User: A lysine on a loop, offering its backbone for hydrogen bonds beside a partly greasy helix, marks this site on a bacterial sensory transduction regulator from Selenomonadaceae. I have an 83-residue minibinder for it.

Target: MAEEKKGVETNTKALQFQEFLMENEIDVFSTESTDDARQTVIFRSRIEACGQILPMAIFIDTSIFTIIRTQIIAALPADRQPRIKAYLNELNLRFKIFKYYMRDDGTVFLEVCLPFVDETFDSKMVQLILSVIVQHLEDTYEEIMGHIWGGE

Starting binder: MSISEEEIEELEGAEDLDEKMDAIIEYLEDLIDDGDVDFEDLAEVFKLAVDVVDEYRKKGKEPSDKFRKRYKEFLRLVIKLFM

The predicted pose of the binder on its target:
């Protein structure tokens, strides 16, 4: 125990998710451990929706939160950004938990944040929400693309 | 509404893979018809469904078209209720 750093906590949720992936022979994720204060582990993969392959990452740290982030659109040119931001606001009004946002470089993300309080972390729930995200995008992606490109 | 204990016991007692698949489809149909689901029961149904789908794939089989349709309808219900 002399080697344990003060303020560094074992990320048991990431260990649980990693074990879940191994037990179910899920090998589509690359895993990156960071050395930040909350010992974030990043599980990177891709999802397919409407024939598009979208980068996706799951962020699991020692907090109660697990974040699933999907890149919807690569960086949009500056002249498109204001109209698209207005549309993303409409999507955020429509949905309770889906968070659509644009970074400063114009890249658009869909993000979901799941709280797991006190040993309630559940790898199957993370997998369920991934399925929910895929289905949501299957149902909505053409609408999103129409707003982004259809007003050219 | 939650999946009944009798439906769970019937599924767990099924010895035939096709019977398990039919039971899961019936459970999904019940949840869809009710239009309201408890997250705890939702997690249990998905746990059972994942196990049966994995058994199908180990035998080189795919779940039926009926299962795929009901699963999509169920995911849309989850989105409507929670997302």
């Amino acid at each position: 125990m002399a080697e344990e750093k003060k303020g560094v906590e074992t990320n048991t949720k990431a260990l649980q998710f990693q074990e879940f992936l191994m037990e179910n022979e899920i090998d589509v994720f690359s895993t990156e451990s960071t050395d930040d204060a909350r010992q974030t582990v990043i599980f990177r993969s891709r999802i397919e929706a409407c024939g598009q392959i979208l980068p996706m990452a799951i962020f699991i740290d020692t907090s109660i939160f697990t974040i699933i982030r999907t890149q919807i659109i690569a960086a949009l040119p500056a002249d498109r950004q204001p109209r698209i931001k207005a549309y993303l606001n409409e999507l955020n009004l429509r949905f309770k938990i889906f968070k659509y946002y644009m970074r400063d470089d114009g890249t658009v993300f869909l993000e979901v944040c799941l709280p797991f309080v006190d040993e309630t972390f559940d790898s199957k729930m993370v997998q369920l929400i991934l399925s929910v995200i895929v289905q949501h995008l299957e149902d909505t992606y053409e609408e999103i693309m129409g707003h982004i490109w259809g007003g050219e | 509404m939650s999946i009944s204990e009798e439906e769970i016991e019937e599924l767990e007692g099924a010895e035939d893979l096709d019977e398990k698949m039919d039971a899961i489809i019936e459970y999904l149909e019940d949840l869809i018809d009710d239009g309201d689901v408890d997250f705890e029961d939702l997690a249990e149904v998905f746990k059972l469904a994942v196990d049966v789908v994995d058994e199908y794939r180990k035998k080189g089989k795919e779940p039926s078209d009926k299962f795929r349709k009901r699963y999509k309808e169920f995911l849309r219900l989850v989105i409507k209720l929670f997302m």

How should I read the effects of mutating the binder?

Model: Every structure and binding effect here is computed, and none is measured. Each design is built on and compared with the best so far, the reference. Initially, the binder's third and fourth helices face the target helix spanning Lys124 to Asp139, and its tail meets that loop lysine, Lys96.

User: What does L75P do?

Model: The modelled interface improves greatly, and this becomes the reference. Leu75, in the fourth helix, lies against target Ser131 and Gln135; proline keeps both and adds Val132. Binder Ala43 and Glu44 now reach target Lys124, while the tail's hydrogen bonds to Lys96 rearrange. Proline often bends helices, so it may reseat the binder.

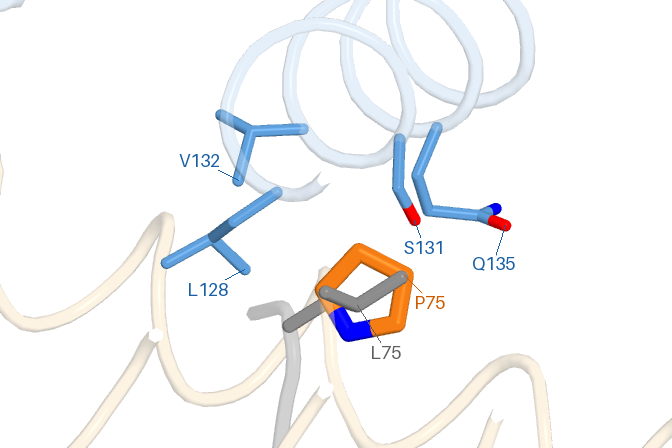
L75P near target Leu128, Ser131, Val132 and Gln135, with the old side chain gray, the new one orange and target residues blue. Only one of the repeated predictions is pictured each time, with dashes for its possible hydrogen bonds; a bond that most other predictions lack is treated as absent in the text.

User: And L42W with E44Y?

Model: The pair is predicted to be strongly deleterious, with no reliable binding arrangement. In the third helix, Leu42 only grazes target Leu128, while Glu44 forms a salt bridge with target Lys124. Added bulk or lost charge could be responsible.

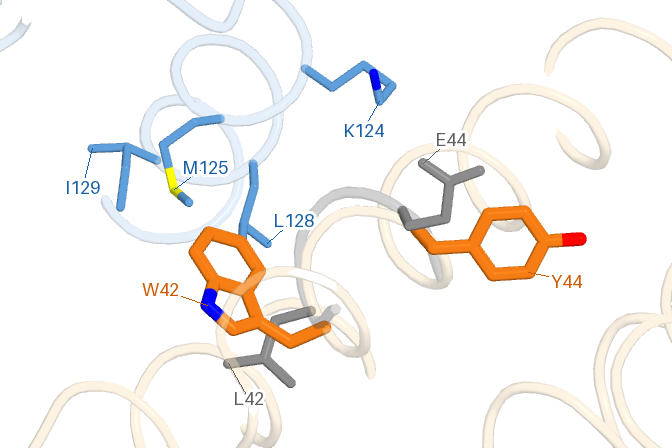
L42W and E44Y, laid onto the earlier pose, near target Lys124, Met125, Leu128 and Ile129.

User: What about R76H?

Model: It is expected to reduce affinity sharply, and the binder's placement becomes uncertain. Arg76 rests against target Gln135 and pairs with Asp139. Histidine, shorter and mostly uncharged, probably substitutes poorly in both roles.

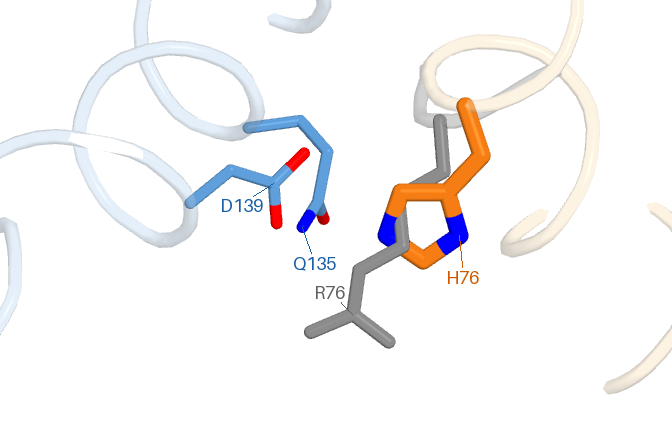
R76H beside target Gln135 and Asp139.

User: How does V50A fare?

Model: The modelled interaction gets much weaker, leaving no dependable pose. Val50 merely brushes target Gln127, which hardly explains this; it may help support the binder's own helices.

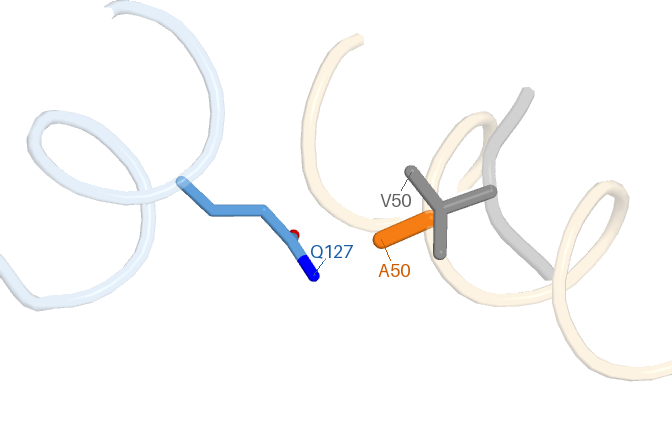
V50A, laid onto the earlier pose, beside target Gln127.

User: Suppose K47S and F82M go in together.

Model: They are predicted to be beneficial, and both enter the reference. Lys47 contacts target Phe20, Asn24 and Lys124; serine concentrates on Lys124, hydrogen bonding to it and perhaps easing repulsion between like charges. Met82 retains the backbone bond from Phe82 to target Lys96 and the contact with Ile97, and also reaches Val132. The salt bridge from binder Arg76 disappears, so it seems dispensable here. Neither mutation can be credited alone.

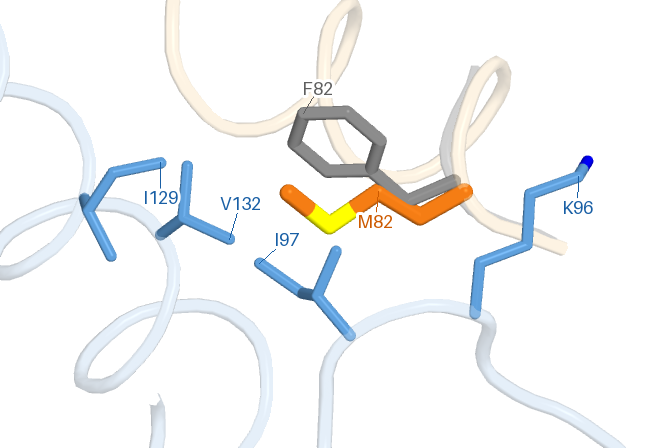
F82M among target Lys96, Ile97, Ile129 and Val132.

User: What happens with M82Y?

Model: The modelled interface deteriorates. Tyrosine only skims target Lys96, giving up methionine's backbone bond and its contacts with Ile97 and Val132. Binder Met83 loses its hold on target Phe95 and Lys96 too. A stiff ring with a polar tip may sit poorly in this greasy spot.

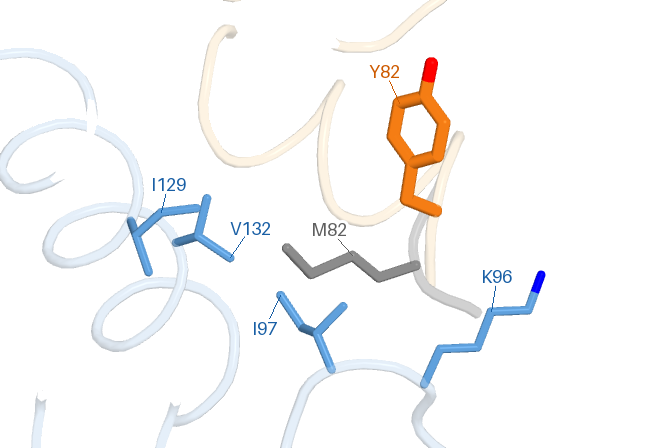
M82Y among target Lys96, Ile97, Ile129 and Val132.

User: And P75F?

Model: This is expected to reduce affinity greatly, with no trustworthy docking. Pro75 nestles against target Ser131, Val132 and Gln135. Phenylalanine may be too large there, and it lacks proline's backbone constraint.

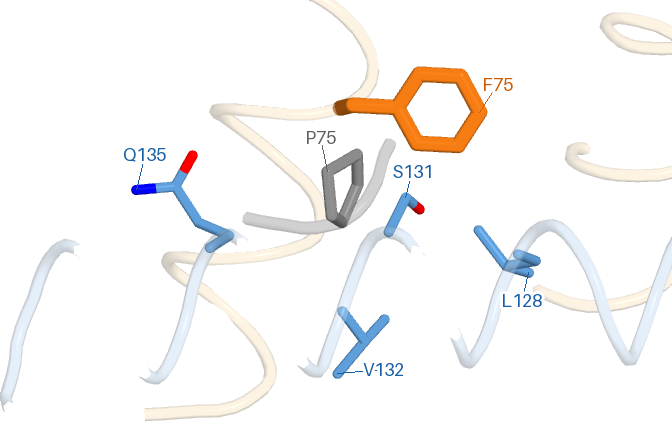
P75F, laid onto the earlier pose, near target Leu128, Ser131, Val132 and Gln135.

User: What comes of D54E with P75S?

Model: The modelled interaction gets far weaker, and no pose is convincing. Asp54, in the third helix, lies at the fringe near target Glu23 and Asn24, while Pro75 is central. This design cannot separate their effects.

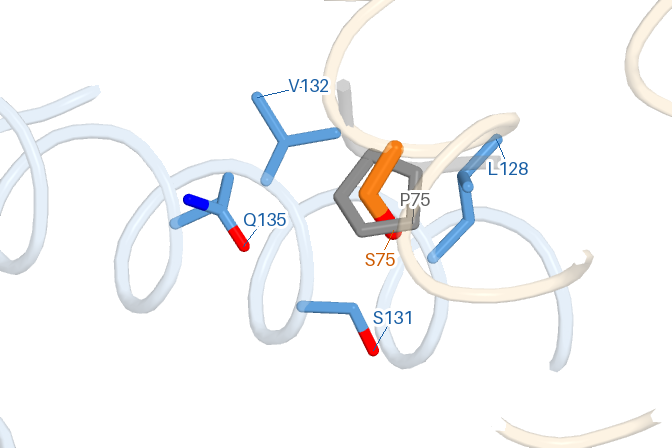
P75S near target Leu128, Ser131, Val132 and Gln135.

User: And P75S alone?

Model: It too is predicted to be strongly deleterious, again without a settled pose. Serine is small, so crowding cannot be the whole story at this position. Proline's rigid, nonpolar ring against target Val132 seems to matter.

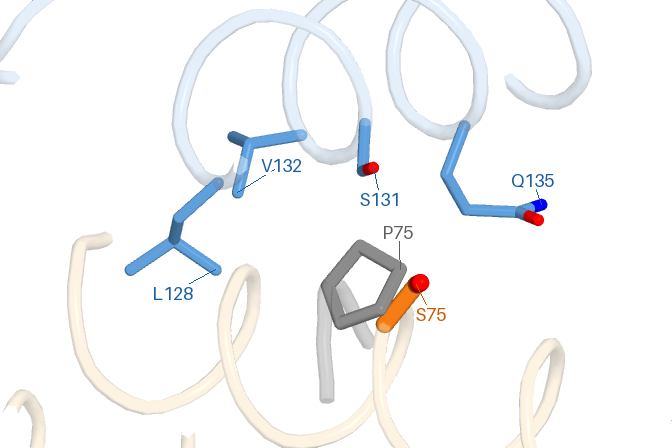
P75S on its own, near target Leu128, Ser131, Val132 and Gln135.

User: How about A43V with Y71W?

Model: The modelled interface deteriorates severely, and the binder cannot be placed with confidence. Ala43 lightly touches target Met125, as Tyr71 does target Gln127. Both mutations add bulk where room may be limited, but either could be responsible.

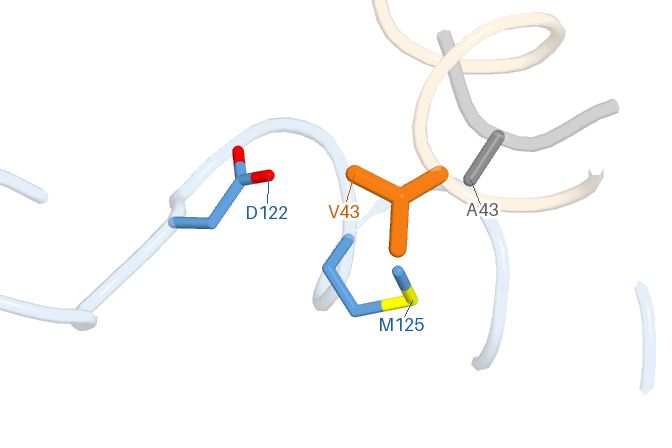
A43V, laid onto the earlier pose, near target Asp122 and Met125.

User: What does P75G give?

Model: It is expected to reduce affinity steeply, with the pose left in doubt. Glycine offers no side chain to target Ser131, Val132 or Gln135 and loosens the backbone. If proline helps by reshaping the helix, flexibility is evidently no substitute.

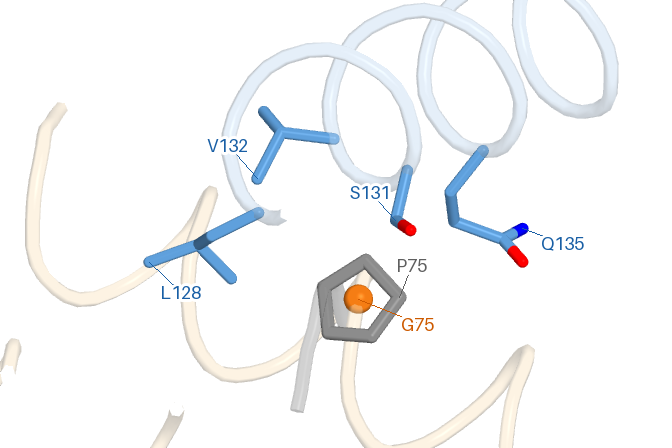
P75G near target Leu128, Ser131, Val132 and Gln135.

User: And D54E by itself?

Model: The modelled interaction gets much weaker. Aspartate grazes target Glu23 and Asn24, and glutamate grazes only Asn24. Such faint contacts do not explain so large an effect.

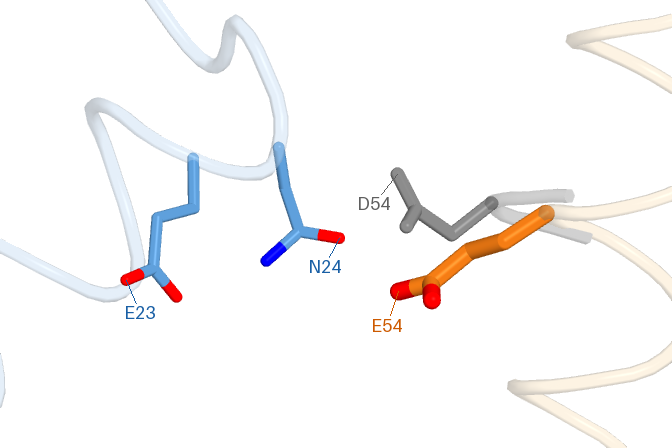
D54E beside target Glu23 and Asn24.

User: What about M83V, at the binder's tip?

Model: It is predicted to be highly deleterious. Met83 lies along target Arg94 and Phe95 and hydrogen bonds to Lys96 through a backbone group. Valine keeps Phe95 and the bond but loses Arg94, suggesting that length matters, although the visible change is small for this outcome.

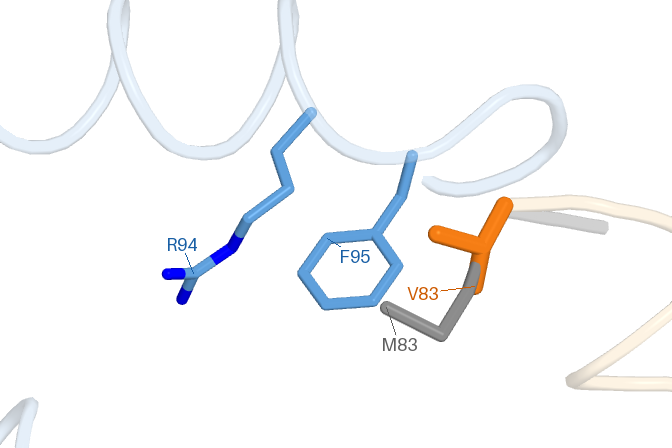
M83V beside target Arg94 and Phe95.

User: How does V78W turn out?

Model: The modelled interface deteriorates drastically, and no reliable complex emerges. Val78, in the fourth helix, fits against target Leu128 and Val132. Tryptophan suits their nonpolar chemistry but is probably too big for the space.

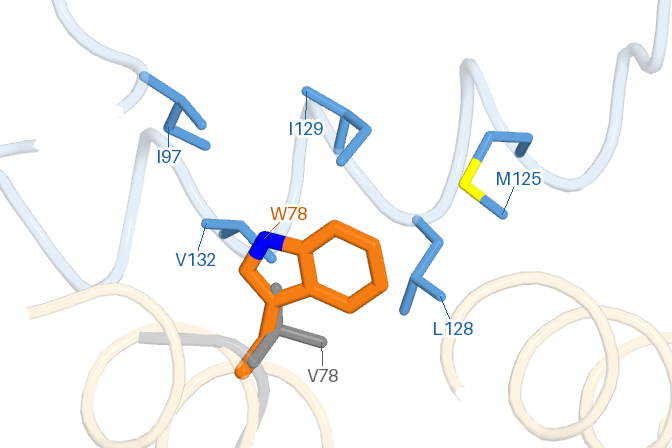
V78W among target Ile97, Met125, Leu128, Ile129 and Val132.

User: And F46H?

Model: It is expected to enhance affinity and joins the reference. Like Phe46, histidine lies against target Gln127 and Leu128, but it adds a hydrogen bond to Ser131. A polar ring plausibly suits this boundary between greasy and polar surface. Binder Arg76 regains its salt bridge, and Val50 and Lys72 engage target Gln127 and Gln135, respectively. Some contacts go, including binder Pro75 with Ser131 and binder Met83 with Lys96.

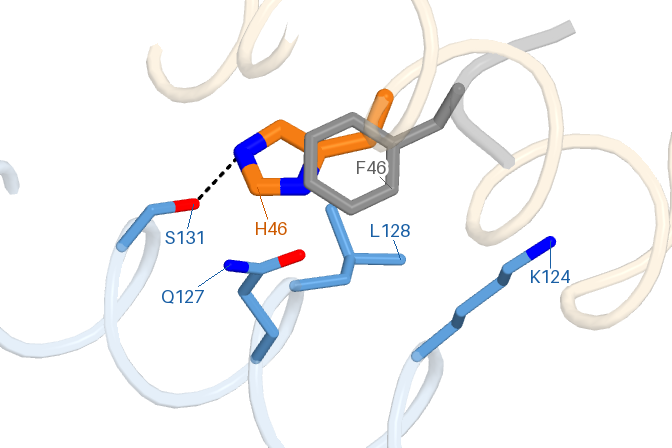
F46H among target Lys124, Gln127, Leu128 and Ser131.

User: What about S47Q with P75N?

Model: The modelled interaction gets far weaker. Gln47 keeps serine's contact with target Lys124 and adds a hydrogen bond to Asn24. Asn75 keeps target Gln135 but loses Val132, as does binder Val78, and binder Ile79 leaves target Phe95. The earlier substitutions make losing proline the likelier cause, though it is not isolated here.

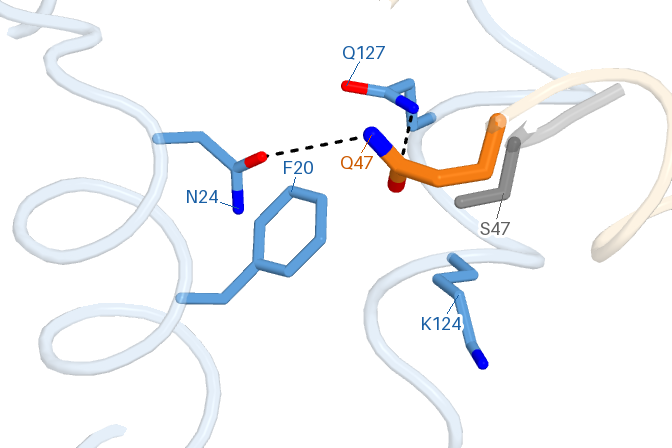
S47Q among target Phe20, Asn24, Lys124 and Gln127.

User: Which design comes out best overall?

Model: The one carrying F46H, K47S, L75P and F82M. Its modelled interface is confident and greatly improved over the start.

Its sequence: MSISEEEIEELEGAEDLDEKMDAIIEYLEDLIDDGDVDFEDLAEVHSLAVDVVDEYRKKGKEPSDKFRKRYKEFPRLVIKLMM

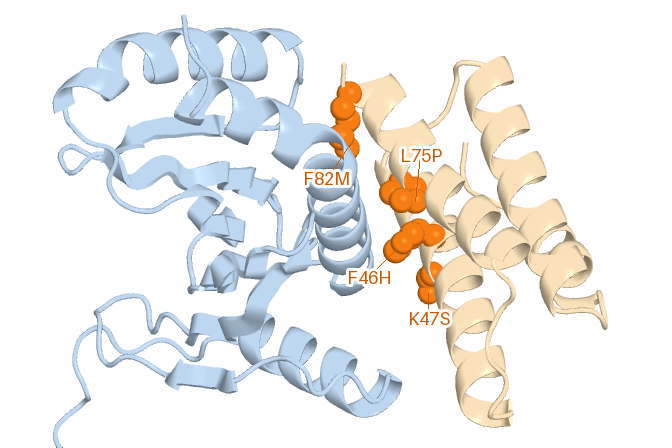
The final complex, with the target pale blue, the binder pale orange and side chains that differ from the start as orange spheres.

User: So what does this target want from a binder?

Model: The predictions favor compact nonpolar side chains around target Val132: binder Pro75, Val78 and Ile79, with proline preferred over every alternative tried. At the target's Arg94 to Ile97 stretch, they favor long, flexible methionines at binder positions 82 and 83, with the backbone of the tail bonding to Lys96.

Around that core, they favor polar partners: binder His46 covering target Leu128 and bonding to Ser131, small Ser47 and acidic Glu44 by target Lys124, and basic Lys72 and Arg76 facing target Glu138 and Asp139. Support for Ser47 and Glu44 comes from paired mutations, and Lys72 and Ile79 are never varied.

They argue against large rings at binder positions 75 and 78, tyrosine at 82, and shortening Arg76 or Met83. Even peripheral Val50 and Asp54 are best left alone, since conservative mutations there are predicted to cost substantial affinity.